Engineer: What surface of the target does the binder cover?

Analyst: The target is GrdX from Clostridiaceae. The binder, a 73-residue minibinder, lays two helices over an exposed loop and the helices beside it, a surface that mixes hydrophobic and charged side chains.

Engineer: Here is the target sequence: MVVTNNPMVKKELEGSLIPLLWVEGDYEAVLRKVRDLVHTGHQIISHPLVGSIKPYETPYRTVVISDWADSLHMTSLQTLEQVFSLLNSFKGKDGKLNSLRTYRDEDLPDLQLIDLDLIKPVMDRGSKEKQDEIRE

And the starting binder, our first parent sequence: SRVERYFRRKLAEQMPYIRMEFLIALRNGDDFDETAEKGFQILLLVYGLENVSPAMREVLRKIYVADVRRALQ

The predicted pose of the binder on its target:
């Protein structure tokens, strides 16, 4: 299952059998949705921060999780705790990230493409049985 | 060292994505050093290297910065 706020990923998966979960919001909204789904028994397939240099400051993120839910997966829970702990360390005193960012409208397609290219090789892996090691 | 070799391999695998995000960030006026430090901390987390010694962390930081500068040339 592909959890994303990226319109280019949504378009890529049109007509596909790969499940898509669309998230309204920013980068953090995608990660919060992934965290909620992990707490219902989904497992992380792709690391939420892989390929990122400024996760709160980029508008787009795509994460692949299992299509199925089972008992709580402790490794996935621990990964999300580490992710949110790191992201919290980047926030200022007002609970916001330290850098204000205005993206040029012309840069948004490039940011969408970077996110898509990163996740494309693994987008179909949510249906696999959890017999394989977590990919890096 | 073994840790250095592992880090270099993972950094090389991610460099195409890191380079593109850096180019966009710098074009938008972001500070190089601030961007590099955040990107470095993320890479350590992704590959399980957060708890290396302070000395090793400095070695890896220098590798990260040097490789990013080379990729941006």
């Amino acid at each position: 299952m592909v959890v994303t706020n990226n319109p280019m990923v949504k378009k890529e998966l049109e007509g596909s059998l790969i499940p898509l979960l669309w998230v309204e919001g920013d980068y953090e909204a995608v990660l919060r949705k992934v965290r909620d789904l992990v707490h219902t028994g989904h497992q992380i397939i792709s690391h939420p921060l892989v390929g990122s240099i400024k996760p709160y400051e980029t508008p787009y993120r795509t994460v692949v999780i299992s299509d199925w839910a089972d008992s709580l997966h402790m490794t996935s829970l621990q990964t999300l705790e580490q992710v949110f702990s790191l992201l919290n360390s980047f926030k200022g005193k007002d609970g916001k990230l330290n850098s204000l960012r205005t993206y040029r409208d012309e840069d948004l397609p490039d940011l969408q493409l970077i996110d898509l290219d990163l996740i494309k090789p693994v987008m179909d892996r949510g249906s696999k049985e959890k017999q394989d090691e977590i990919r890096e | 060292s073994r840790v250095e070799r592992y880090f270099r391999r993972k950094l090389a695998e991610q460099m195409p994505y890191i380079r593109m995000e850096f180019l966009i960030a710098l074009r938008n006026g972001d500070d190089f050093d601030e961007t590099a430090e955040k990107g470095f901390q993320i890479l350590l987390l992704v590959y399980g290297l957060e708890n290396v010694s302070p000395a090793m962390r400095e070695v890896l930081r220098k590798i990260y910065v040097a490789d990013v500068r080379r990729a941006l040339q």

Analyst: All the structures and binding effects here are computed, and only experiments could confirm them.

Engineer: What does I to N at position 24, in the binder's first helix, do?

Analyst: The variant is expected to bind about as well as the parent sequence. I24 rests against target D107 and L111, whereas asparagine hydrogen-bonds to target E57 and the backbone of T102. Binder I42 also loses some packing, so gains and losses may cancel. I24 stays.

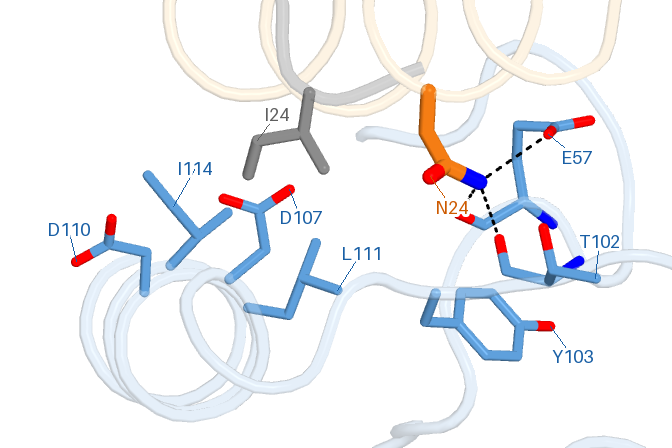
I to N at position 24 near target E57, T102, D107 and L111, with the old side chain gray, the new one orange and target residues blue. Only one of the repeated predictions is pictured each time, with dashes for its possible hydrogen bonds; a bond that most other predictions lack is treated as absent in the text.

Engineer: And I to H at position 42, in the second helix?

Analyst: That is expected to be a weaker binder. I42 nestles among target L49, S52, I53, P55, L86 and F90. Histidine yields no reliable bound structure, so I can only infer that a polar ring suits this largely hydrophobic site poorly.

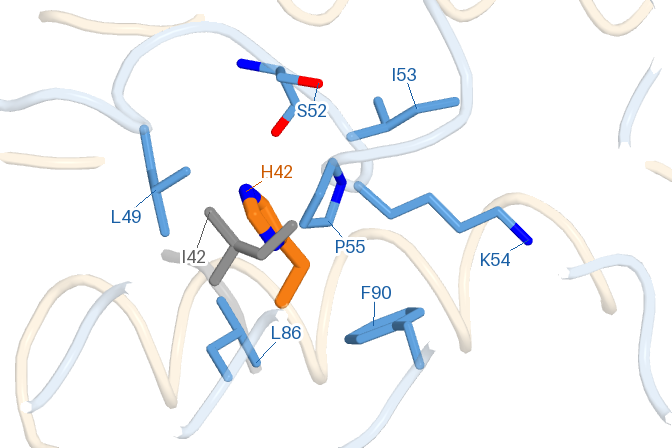
I to H at position 42, with target L49, I53, L86 and F90.

Engineer: What about its neighbor, Q to E at position 41?

Analyst: Predicted binding is essentially unchanged. Q41 only grazes target L86 and F90, and glutamate only grazes L86, so the new charge probably has little to act on. The parent sequence keeps Q41.

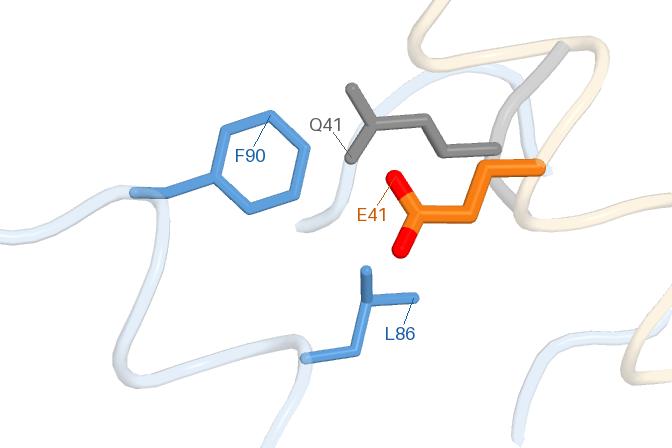
Q to E at position 41, with target L86 and F90.

Engineer: Y to F at position 17, in the first helix?

Analyst: This variant is expected to be a stronger binder, and it becomes the parent sequence. Tyrosine lies against target D117 and L118; phenylalanine keeps both and adds I114. Dropping the hydroxyl may let the ring settle better against those hydrophobic side chains.

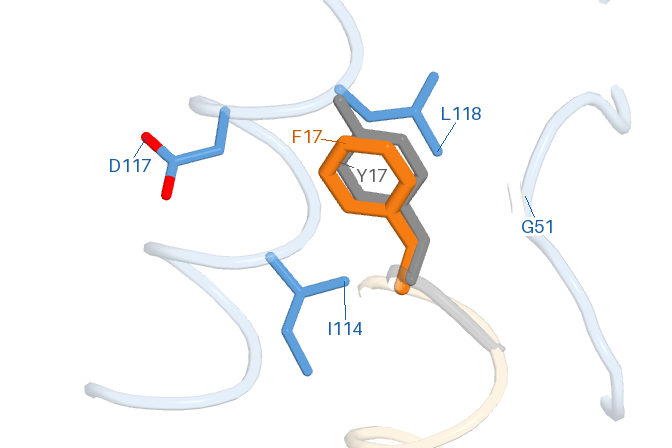
Y to F at position 17, with target I114, D117 and L118.

Engineer: How does K to Y at position 38, in the second helix, fare?

Analyst: We can expect a stronger binder, so Y38 is carried forward. Lysine touches target F90, hydrogen-bonds to Y56 and forms a salt bridge with D94. Tyrosine gives up those polar links and sits against target K54 and F90. A broad ring plausibly covers them well enough to outweigh an exposed ion pair.

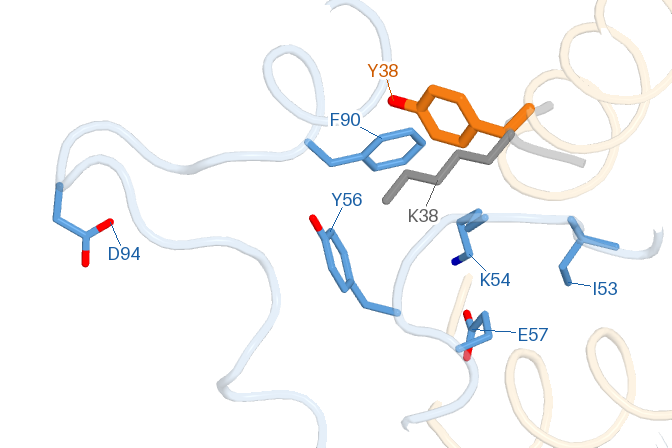
K to Y at position 38, with target K54, Y56, F90 and D94.

Engineer: Then Y to E at the same position?

Analyst: A weaker binder is expected. Glutamate still touches target K54 and F90 and even adds a salt bridge to K54. Tyrosine thus outdoes a side chain of either charge, suggesting that aromatic surface matters more here.

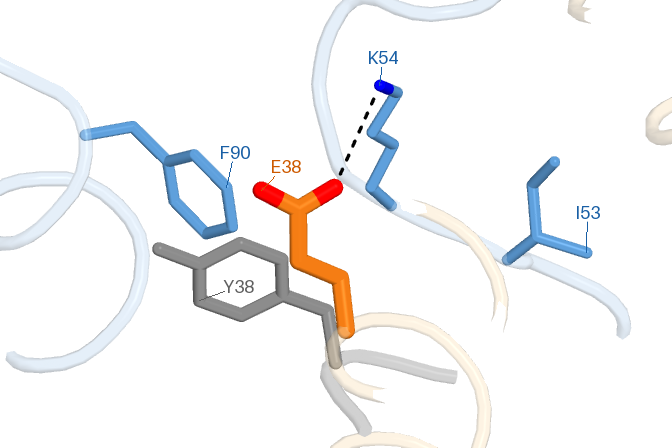
Y to E at position 38, with target K54 and F90.

Engineer: Next door, G to W at position 39?

Analyst: It is expected to be a far weaker binder. G39 makes a backbone-to-backbone hydrogen bond with target I53. The tryptophan variant cannot be placed on the target with confidence; such a close approach probably leaves no room for its bulk.

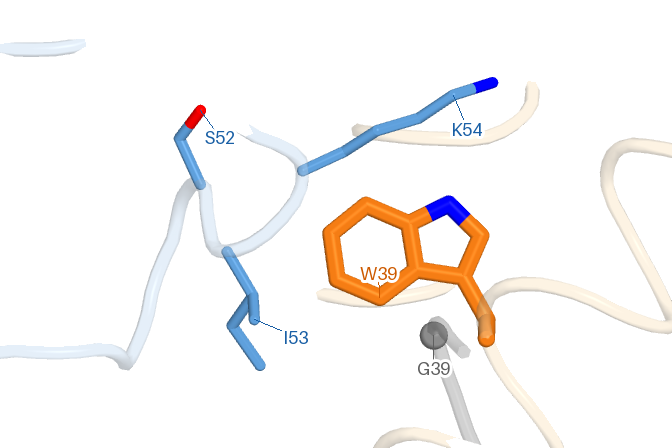
G to W at position 39, with target S52, I53 and K54.

Engineer: What happens with F to W at position 17?

Analyst: The prediction is a weaker binder. Tryptophan keeps target I114, D117 and L118 and adds a hydrogen bond to D117, so the contacts alone don't explain it. Given the tyrosine result, a compact, wholly nonpolar ring may fit best.

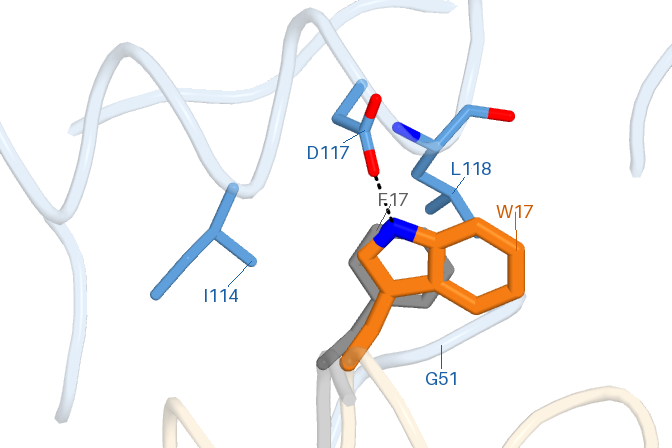
F to W at position 17, with target I114, D117 and L118.

Engineer: F to V at position 22, in the first helix?

Analyst: Expect a weaker binder than the parent sequence. Both side chains touch target I53, but the shorter valine probably covers less of it.

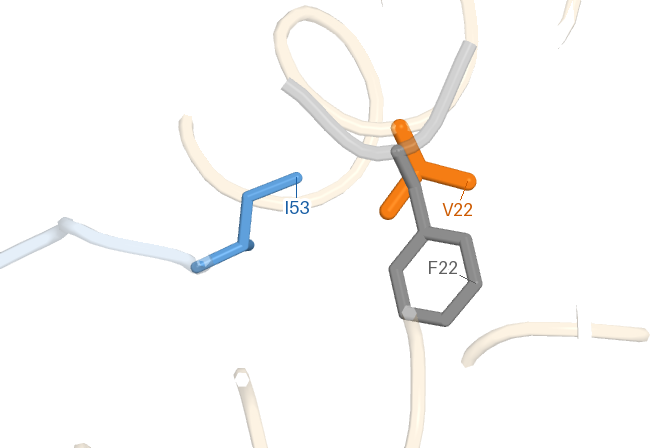
F to V at position 22, with target I53.

Engineer: And R to Q at position 27, further along that helix?

Analyst: This mutation is expected to make a weaker binder. R27 forms a salt bridge with target D107 while lying against the like-charged R104. Glutamine hydrogen-bonds to R104 but loses the bridge, which seems to be worth more than relieving the repulsion.

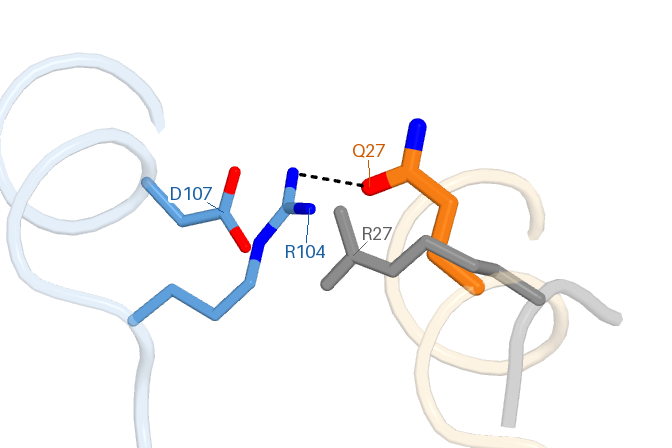
R to Q at position 27, with target R104 and D107.

Engineer: What of E to L at position 21, also in the first helix?

Analyst: That is expected to be a far stronger binder, and it is the new parent sequence. Glutamate hydrogen-bonds to the backbone of target I53 and presses against I53 and E57. Leucine gives up that bond and spans target I53 and I114. It likely links two hydrophobic patches while removing a partly buried charge beside the acidic E57.

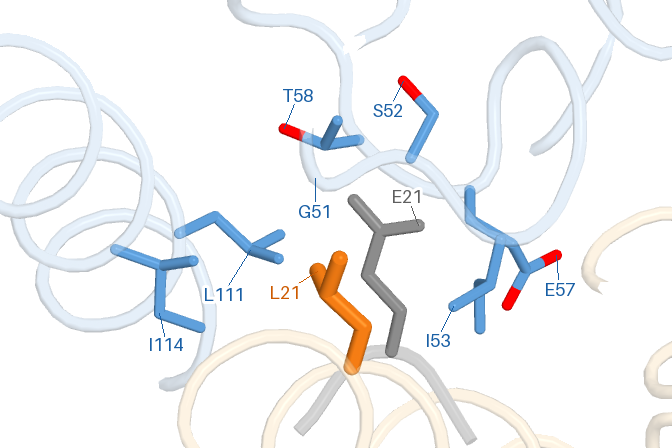
E to L at position 21, with target I53, E57 and I114.

Engineer: V to K at position 46, in the second helix?

Analyst: A much weaker binder is predicted. V46 fits against target H47, L49 and V50. Lysine reaches the backbone of target E136 with a hydrogen bond but loses L49, and its charge is probably costly in this mostly nonpolar spot.

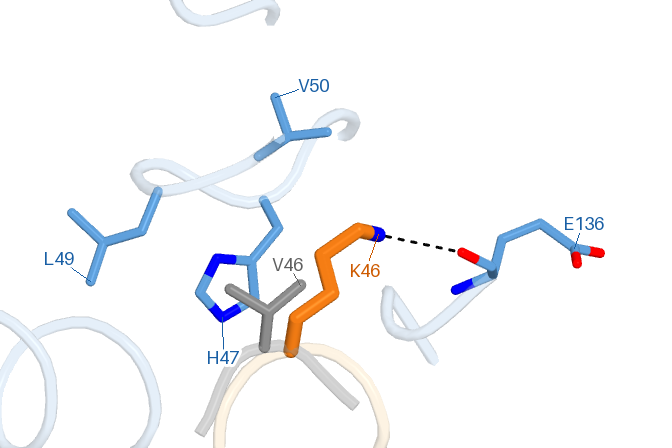
V to K at position 46, with target H47, L49, V50 and E136.

Engineer: Back at position 24, what about I to L?

Analyst: The variant is expected to be a weaker binder. Leucine touches target D107 and L111 just as isoleucine does, so the contacts offer no explanation. Since asparagine is tolerated in the starting sequence, hydrophobicity alone cannot be the rule here.

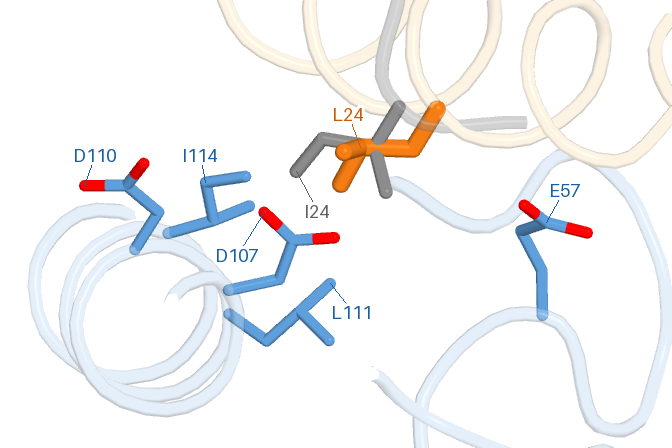
I to L at position 24, with target D107 and L111.

Engineer: L to F at position 45, in the second helix?

Analyst: It should bind much like the parent sequence. Leucine touches target Q82, and phenylalanine also reaches H47, L49, V83 and L86. However, binder I42 loses target L49 and binder E50 loses its hydrogen bond to target Q82, which may offset the gain. L45 stays.

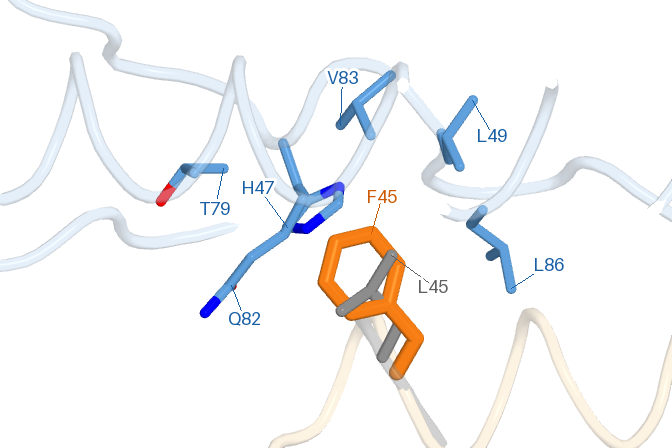
L to F at position 45, with target H47, L49, Q82, V83 and L86.

Engineer: E to R at position 50, in the loop after that helix?

Analyst: No real change in binding is expected, so E50 remains. Glutamate hydrogen-bonds to target Q82, while arginine merely brushes Q82 and L86. Tolerance of a charge reversal suggests this edge contributes little.

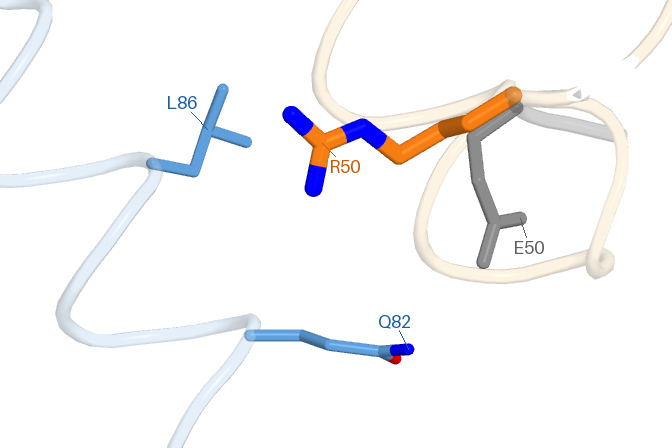
E to R at position 50, with target Q82 and L86.

Engineer: How about F to L at position 22?

Analyst: The two are expected to be comparable binders, and F22 stays. Leucine keeps the contact with target I53. Read alongside valine, this suggests the position needs hydrophobic reach but can do without a ring.

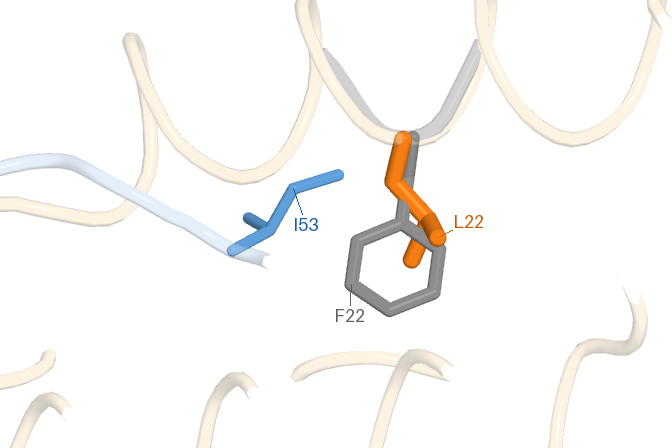
F to L at position 22, with target I53.

Engineer: And L to A at position 21?

Analyst: That variant is expected to be a far weaker binder. Alanine still touches target I53 but falls short of I114. Being uncharged is apparently not enough: the side chain seems to need to fill the gap between them.

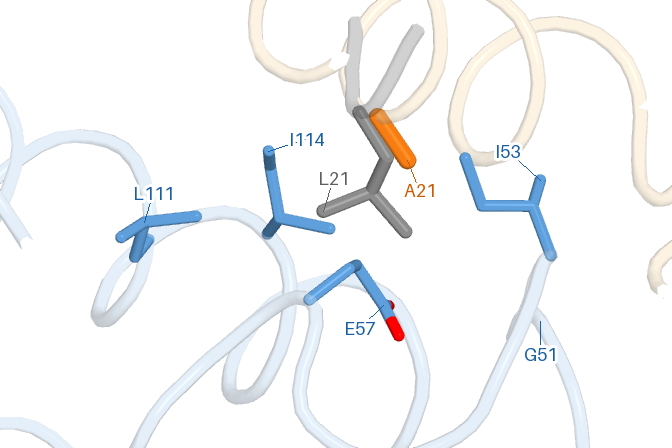
L to A at position 21, with target I53 and I114.

Engineer: A to G at position 25, one helical turn on?

Analyst: Predicted binding holds about level, and A25 is kept. Its methyl group touches target E57, while glycine makes no lasting contact, so that touch appears dispensable.

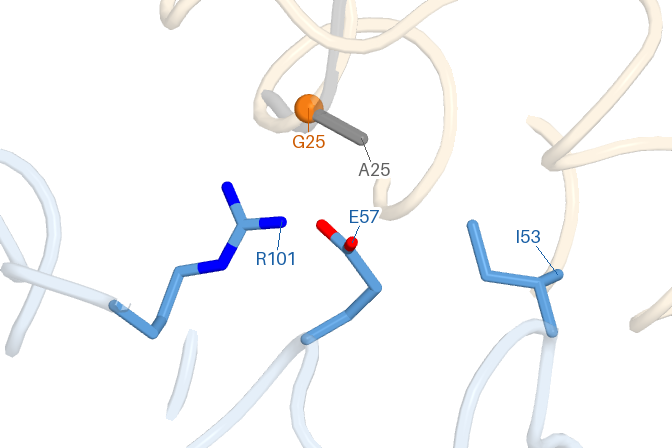
A to G at position 25, with target I53, E57 and R101.

Engineer: Which design comes out best overall?

Analyst: The one carrying Y to F at position 17, E to L at 21 and K to Y at 38. It is expected to be a far stronger binder than the start, with a confidently modelled interface.

Its sequence is: SRVERYFRRKLAEQMPFIRMLFLIALRNGDDFDETAEYGFQILLLVYGLENVSPAMREVLRKIYVADVRRALQ

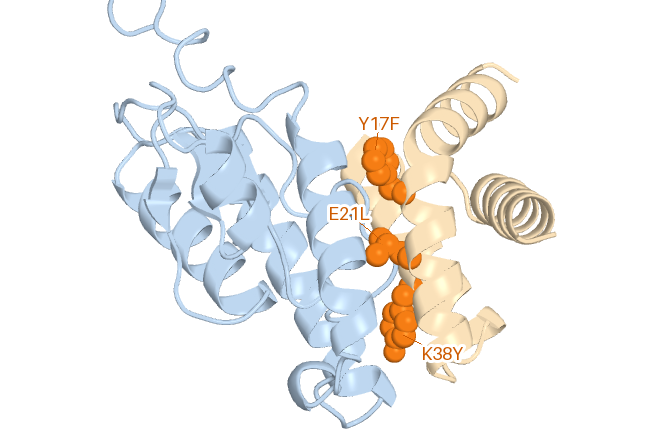
The whole final complex, with the target pale blue, the binder pale orange and the side chains that differ from the start as orange spheres.

Engineer: So what does this target want from a binder?

Analyst: The predictions favor well-fitted hydrophobic cover around target I53 and I114. On the binder's first helix, that means leucine at 21 to span them, phenylalanine at 17 against target I114 and L118, and phenylalanine or leucine at 22. Isoleucine is preferred to leucine at 24, and arginine at 27 pairs with target D107.

On the second helix, they favor tyrosine at 38 against target K54 and F90, glycine at 39 where the backbones meet, and nonpolar I42 and V46 along the target loop. Binder positions 25, 41, 45 and 50 tolerate the substitutions tried.

They argue against charge at 21, 38 or 46, histidine at 42, tryptophan at 17 or 39, and short side chains at 21 or 22. An added hydrogen bond or salt bridge does not guarantee stronger predicted binding when it displaces a nonpolar side chain that fits.